A glutamate on an exposed loop is the landmark of this site on ferrous iron transport protein A from an Ignavibacteria bacterium. In the starting antibody Fv, a serine, a histidine, a tryptophan and an arginine surrounded it.

Target: MSLTEAYPEKKLRIVEIRSGREARRKLNAMGLHIDDFIIKLNSSKNGPVLLKNAFQDSQILAIGHNLAQKIFVEYE

Starting Fv: VH: EVQLQQSGAELVRPGALVKLSCKASGFTFTDHSMHWVKQRPEQGLEWIGWIFIEHGITIYDPRFRGKASITADTSSNTAYLQLSSLTSEDAAVYYCATAGSGYFRTLDYWGQGTTLTVSA VL: DIQMTQSPSSLFASLGGKVTITCKASQDIEKFLAWFQHKPGKGPRLLIHYASTLQPGIPSRFSGSGSGRDYSFSISNLEPEDIATYYCLQNANGRTFGGGTKLEIK

The two are predicted to dock like this:
């Protein structure tokens, strides 16, 4: 499912990024990679997605709605 | 049946530290978040923060950073709220609450509350 | 940081009557709003989630509505057991309670 559709407060794994290399480079620059585990923090489906790394104390990251729609996740 | 059983009332001195507990049963502890809420008679309900129990990742309301520390022990299914440098402003009833497993993540289940009294 | 403004802070009403409480959010919360009943000596009771969906076992005389930033909660056919303080809670980002509404019945 896309990151925008995922439930908050659950561990998610990034499984796919459906876009060109620029979008992947943006995410990598933010410290996000395929197979990373994250926690979605907010419930909004129509705005930015707020998230944290699931295993490390980290800053809250904000992912714009359009970019978040291209990120695909699974629970666990 | 989901149950959240909180520790008993506390009477503490200003400047001290206290650790309140919330024992969960009737659900898979690590699949849920635990939230803490402060209730003062004239201030109403105030959300303190929550913990992603499996890995101990926390989020706090800015007003409680430096005051509150939320932890969990998965071996005993118990969440904790630690309050430091206590003042009369910290005297309150404290609740633990967990979000349901559903889509909307409201605070479906609540503990009975723990009364904290801070005396000179 | 989402702020919630709840009105009024207190209400007096008659048995069998109807009351309405409002909450306004500082930004669009997309119906991620819940209503709670709180009585002294007990933990809060969830009444309504997602602005308008009643929790199981909650009487239909409790209702909620709204979208965007503006939400309301009503109790019809007031009963003595409805004496309580009522709170809205946003759960769009973190959690923020409204200031509460103390309901008294004369």
């Amino acid at each position: 499912m896309s990151l925008t559709e995922a439930y908050p407060e659950k561990k998610l794994r990034i499984v796919e990024i459906r876009s060109g290399r620029e979008a992947r480079r943006k995410l990598n620059a933010m410290g996000l990679h395929i197979d990373d585990f994250i926690i979605k923090l907010n419930s909004s489906k129509n705005g930015p997605v707020l998230l944290k790394n699931a295993f490390q104390d980290s800053q809250i990251l904000a992912i714009g709605h359009n970019l978040a729609q291209k990120i695909f996740v699974e629970y666990e | 049946e989901v149950q959240l059983q909180q520790s008993g009332a506390e009477l503490v001195r200003p400047g001290a530290l206290v650790k309140l507990s919330c024992k969960a049963s009737g659900f898979t502890f690590t699949d849920h978040s635990m939230h803490w809420v402060k209730q003062r008679p004239e201030q109403g309900l105030e959300w303190i923060g929550w913990i992603f129990i499996e890995h101990g990742i926390t989020i706090y309301d800015p007003r409680f950073r430096g005051k509150a520390s939320i932890t969990a022990d998965t071996s005993s299914n118990t969440a904790y709220l630690q309050l430091s440098s206590l003042t009369s402003e910290d005297a309150a009833v404290y609740y633990c609450a967990t979000a349901g497993s559903g889509y909307f993540r409201t605070l479906d289940y609540w503990g009975q509350g723990t009364t904290l009294t801070v005396s000179a | 940081d989402i702020q919630m403004t709840q009105s009024p802070s207190s209400l007096f009403a008659s048995l069998g009557g109807k009351v309405t409480i409002t909450c306004k959010a500082s930004q669009d919360i997309e119906k991620f709003l819940a209503w709670f009943q709180h009585k002294p000596g007990k933990g809060p009771r969830l009444l309504i989630h997602y602005a308008s969906t009643l929790q199981p076992g909650i009487p239909s005389r409790f209702s909620g509505s709204g979208s965007g930033r503006d939400y309301s909660f009503s109790i019809s056919n007031l009963e003595p057991e409805d004496i309580a303080t009522y709170y809205c809670l946003q759960n769009a980002n973190g959690r923020t309670f409204g200031g509460g509404t103390k309901l008294e019945i004369k």

Structures and outcomes alike were computed, and nothing was measured in a lab. Numbering is sequential along each chain, with antibody residues marked VH or VL. Each design was made from, and compared with, the best so far: the incumbent.

## VH Gly102 to Asp

VH Gly102, in CDR-H3, had no steady target contact. Introducing Asp improved the predicted affinity, making this design the incumbent. Asp made no steady contact either, so any benefit was presumably indirect, perhaps through loop shape.

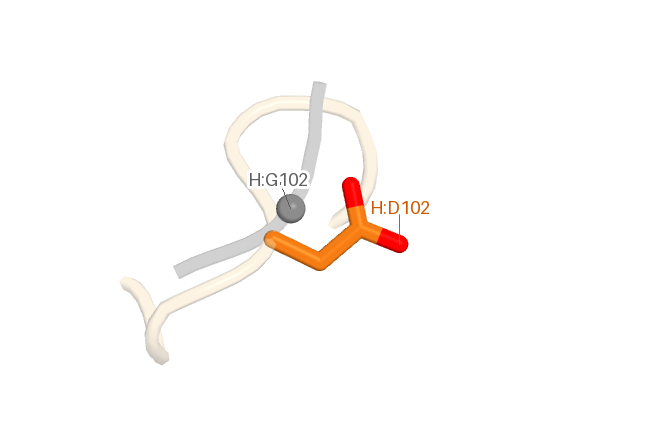
VH Gly102 to Asp, old side chain gray and new orange, with no target residue (blue in these close-ups) near enough to draw. These views use one predicted model apiece and draw its polar contacts as dashes; the description keeps to bonds found in a majority of the models.

## VH Gly56 to Gln

VH Gly56, in CDR-H2, also lacked steady contacts. The Gln variant was predicted to bind less favorably than the incumbent and was dropped. Gln gained no contact, and the loop may need a backbone bend that suits glycine.

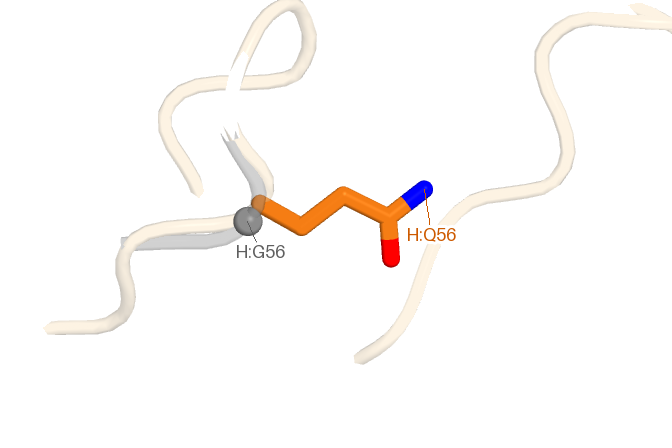
VH Gly56 to Gln, with no target residue close enough to draw.

## VL Glu30 to Arg

VL Glu30 lay against target Ser44, hydrogen-bonding to it and to the Lys45 backbone. The predicted affinity conferred by Arg trailed the incumbent's by a wide margin. The variant could not be placed reliably, but a long, positive side chain may be unwelcome near target Lys45.

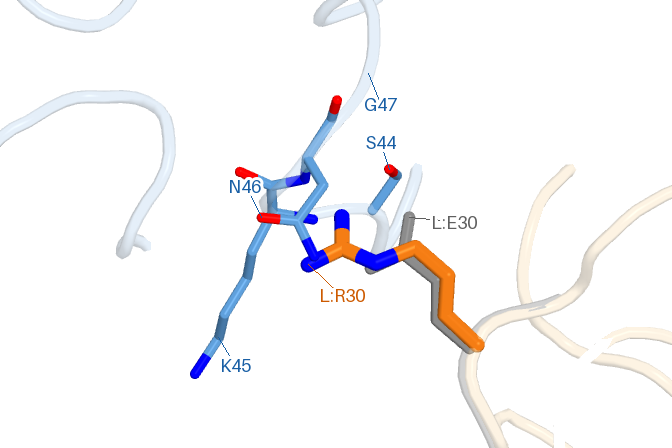
VL Glu30 to Arg, overlaid on the earlier pose beside target Ser44, Lys45 and Asn46.

## VL Phe32 to Asp

VL Phe32 rested against target Ser43. With Asp in place, predicted binding fell. Asp hydrogen-bonded to that serine, but the VL Asn91 backbone lost its own bond to it. A small, charged group was probably a poor trade for the ring's cover.

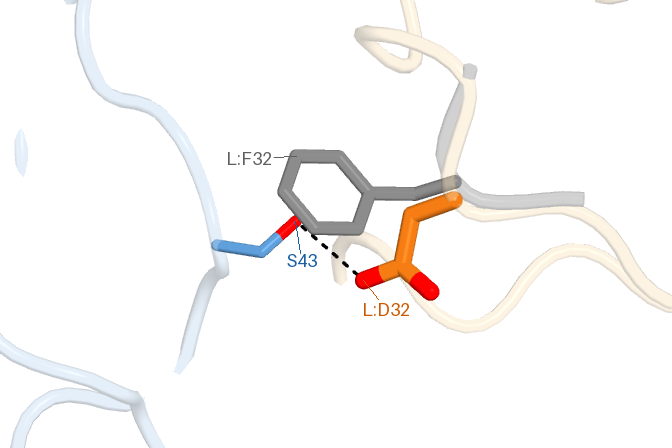
VL Phe32 to Asp beside target Ser43.

## VH His35 to Arg

VH His35 hydrogen-bonded to target Glu9. Taken on its own, Arg appeared to disfavor binding in the model, despite forming a salt bridge with Glu9. VL Arg95 already paired with that glutamate, so a second bulky cation may have crowded the pocket.

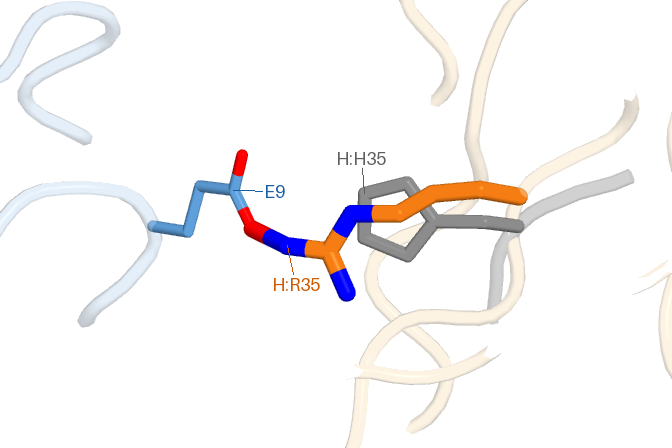
VH His35 to Arg beside target Glu9.

## VH His55 to Phe, Phe104 to Pro and Arg105 to Asn

VH His55 hydrogen-bonded to target Lys11 and touched target Ala54 and Phe55. VH Phe104 grazed target Tyr7, while VH Arg105 had no steady contact in the incumbent. Together, the three substitutions improved the predicted affinity and were carried forward.

VH Phe55 lay against target Lys11, Ile39 and Ala54, and VH Pro104 against Tyr7 and Lys10. VH Asn105 met target Pro8 and hydrogen-bonded to Ser43. Better nonpolar packing or less positive charge near the lysines could have helped, but no single substitution can be credited.

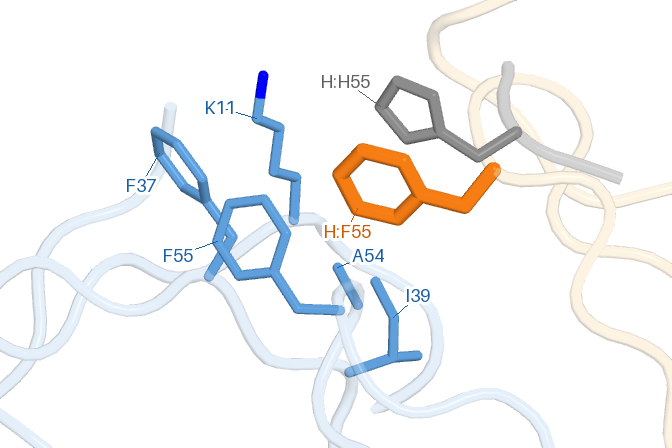
VH His55 to Phe among target Lys11, Phe37, Ile39, Ala54 and Phe55.

## VH Trp50 to Tyr, Phe52 to Tyr and Phe55 to Leu

VH Trp50 touched target Glu9 and Leu41, VH Phe52 spanned Glu9 through Lys11 and Ile39, and VH Phe55 covered Lys11, Ile39 and Ala54. The triple variant was predicted to bind about as favorably as the incumbent, which stayed.

VH Tyr52 added a hydrogen bond to the target Lys11 backbone, while VH Tyr50 lost Leu41 and VH Leu55 lost Ile39. Gains and losses may have canceled.

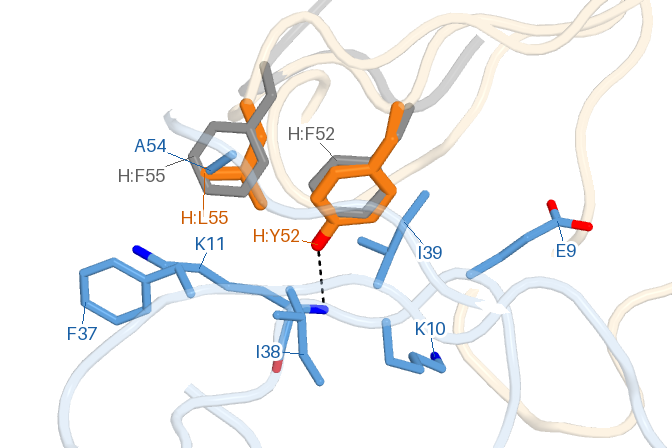
VH Phe52 to Tyr and Phe55 to Leu near target Glu9, Lys10, Lys11, Ile39 and Ala54.

## VH Ile53 to Pro

VH Ile53 sat between two CDR-H2 contact residues without steadily touching the target. The predicted affinity conferred by Pro exceeded the incumbent's, and the substitution was kept. Pro made no steady contact either, but the VH Thr58 backbone regained a hydrogen bond to target Lys52. Proline may have stiffened the loop in a useful shape.

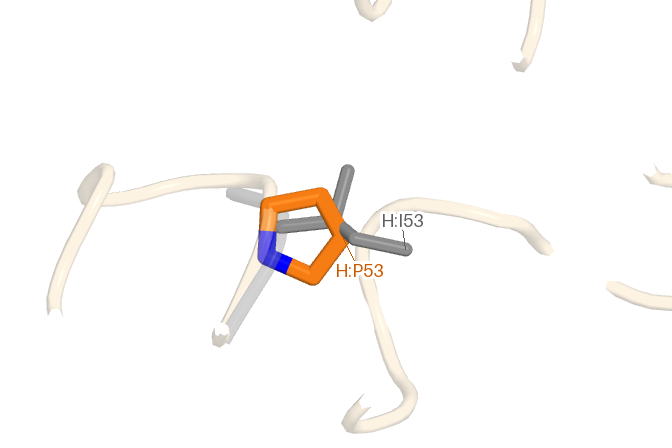
VH Ile53 to Pro, with no target residue close enough to draw.

## VH Phe55 to Ser

VH Phe55 now covered target Lys11, Phe37, Ile39 and Ala54. With Ser in place, predicted binding fell. Ser only brushed Ile39, and the VH Thr58 bond to target Lys52 disappeared. This largely hydrophobic patch seemed to need a bigger, nonpolar partner.

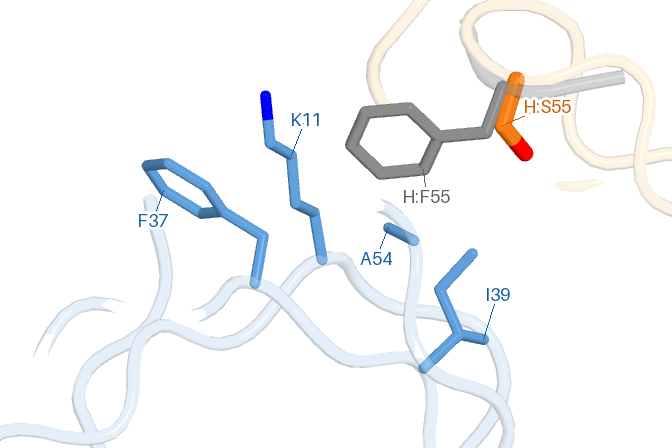
VH Phe55 to Ser among target Lys11, Phe37, Ile39 and Ala54.

## VH Phe55 to Pro, VH Tyr103 to Arg and VL Gly94 to Pro

VH Phe55 covered that same patch, VH Tyr103 leaned on target Tyr7, and VL Gly94 grazed target Leu41. Taken together, the substitutions appeared to disfavor binding in the model.

VH Pro55 reached only target Ala54, the other two made no steady contact, and VH Glu54 lost its salt bridge to target Lys11. Uncovering the patch was a plausible cause, though the effects could not be separated.

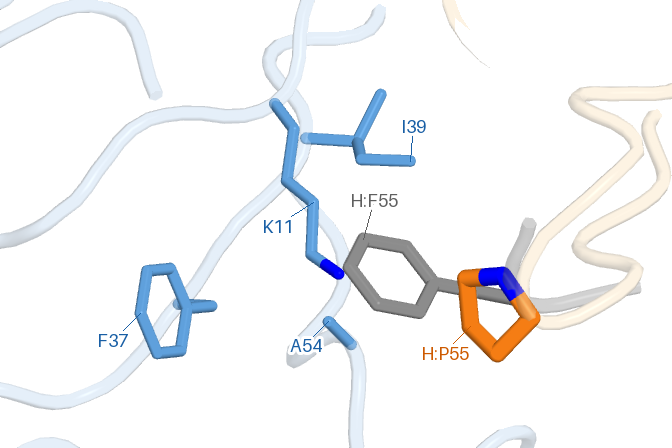
VH Phe55 to Pro among target Lys11, Phe37, Ile39 and Ala54.

## VH His35 to Met

VH His35 still held its hydrogen bond to target Glu9. Introducing Met compromised the predicted affinity. Met scarcely reached the glutamate and could not replace that bond. Since Arg also fared worse, a compact polar side chain seemed the better fit.

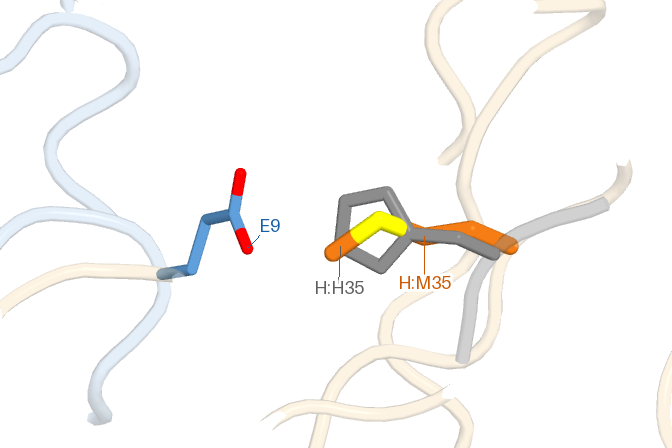
VH His35 to Met beside target Glu9.

## VL Gly94 to Arg

VL Gly94, in CDR-L3, had only slight contact with target Leu41. The Arg variant was computed to bind about as favorably as the incumbent and was not kept. Arg merely skimmed target Leu41 and Ile60, apparently finding little to hold.

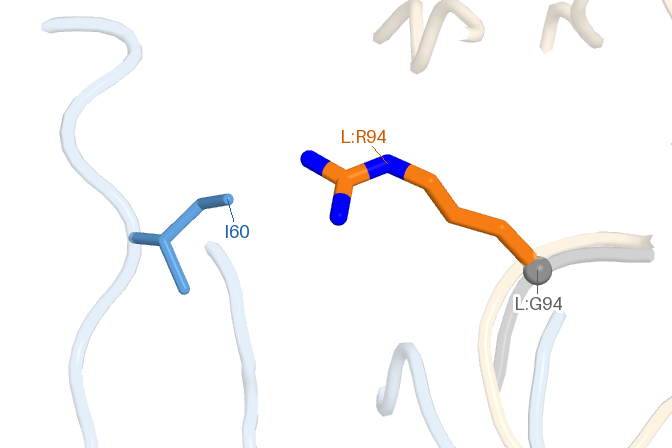
VL Gly94 to Arg near target Ile60.

## VL Ala92 to Tyr

VL Ala92 shared a backbone-to-backbone hydrogen bond with target Ser43. The predicted affinity conferred by Tyr roughly equaled that of the incumbent, which stayed. Tyr kept the bond, lay against both target Ser43 and Ser44, and hydrogen-bonded to the latter. But VL Glu30 lost its hold on Ser44, so one contact may simply have replaced another.

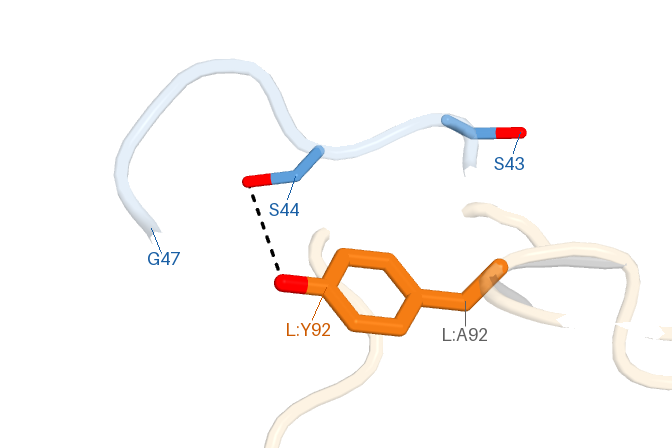
VL Ala92 to Tyr beside target Ser43 and Ser44.

## VH His35 to Asn, VL Glu30 to Ser and VL Ala92 to Gln

These residues hydrogen-bonded to target Glu9, Ser44 and Ser43, respectively. With all three substitutions in place, predicted binding stayed about level, and the incumbent remained.

VL Gln92 kept the backbone bond, but VH Asn35 and VL Ser30 made no steady contact. The contacts do not explain why these losses cost so little. Neither lost bond seemed indispensable in this combination.

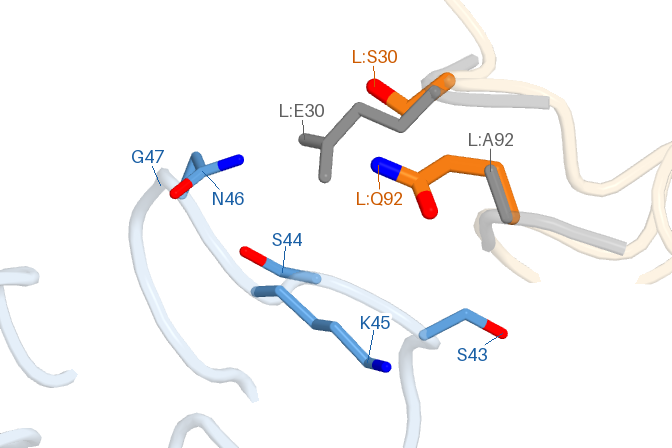
VL Ala92 to Gln and Glu30 to Ser along target Ser43, Ser44, Lys45 and Asn46.

## VH Tyr103 to Asp

VH Tyr103 leaned on target Tyr7. Taken on its own, Asp appeared binding-neutral in the model and was not kept. It still touched Tyr7, suggesting that this contact did not require a ring.

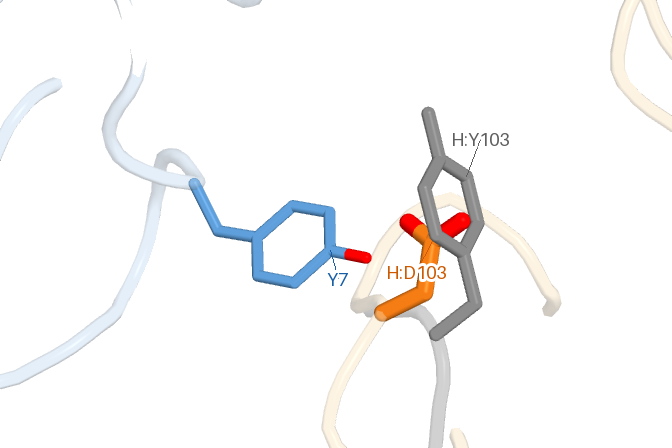
VH Tyr103 to Asp beside target Tyr7.

## What this target wants

The best design carried five VH substitutions: Ile53 to Pro, His55 to Phe, Gly102 to Asp, Phe104 to Pro and Arg105 to Asn. Its interface was modeled with confidence, and it was predicted to bind far better than the start.

Best design: VH: EVQLQQSGAELVRPGALVKLSCKASGFTFTDHSMHWVKQRPEQGLEWIGWIFPEFGITIYDPRFRGKASITADTSSNTAYLQLSSLTSEDAAVYYCATAGSDYPNTLDYWGQGTTLTVSA VL: DIQMTQSPSSLFASLGGKVTITCKASQDIEKFLAWFQHKPGKGPRLLIHYASTLQPGIPSRFSGSGSGRDYSFSISNLEPEDIATYYCLQNANGRTFGGGTKLEIK

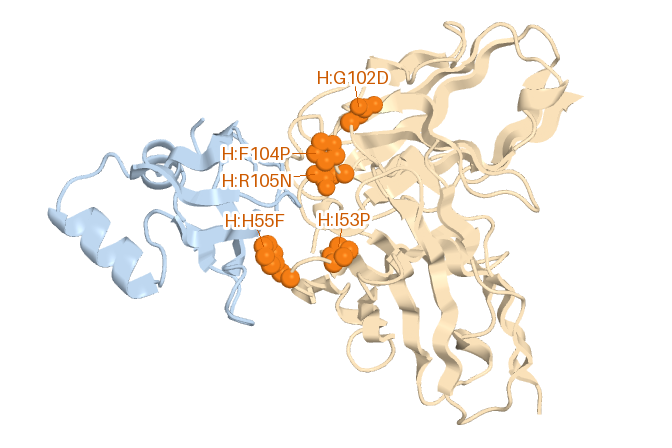
The whole final complex, target pale blue and binder pale orange, with side chains that differ from the start as orange spheres.

The predictions favored a large nonpolar side chain at VH 55, over target Phe37, Ile39 and Ala54, with VH Phe52 alongside and VH Glu54 paired with Lys11. Around target Glu9, they favored keeping a compact polar residue at VH 35, in a pocket shared with VH Ser33, VH Trp50 and VL Arg95. Target Ser43 was best met by the VL Phe32 ring and backbone bonds from VL 91 and 92. Away from direct contact, Pro at VH 53, Gly at VH 56 and Asp at VH 102 were preferred.

VL 92, VL 94 and VH 103 tolerated some very different side chains without a predicted gain. The predictions argued against Ser at VH 55, Arg or Met at VH 35, Asp at VL 32 and, most strongly, Arg at VL 30.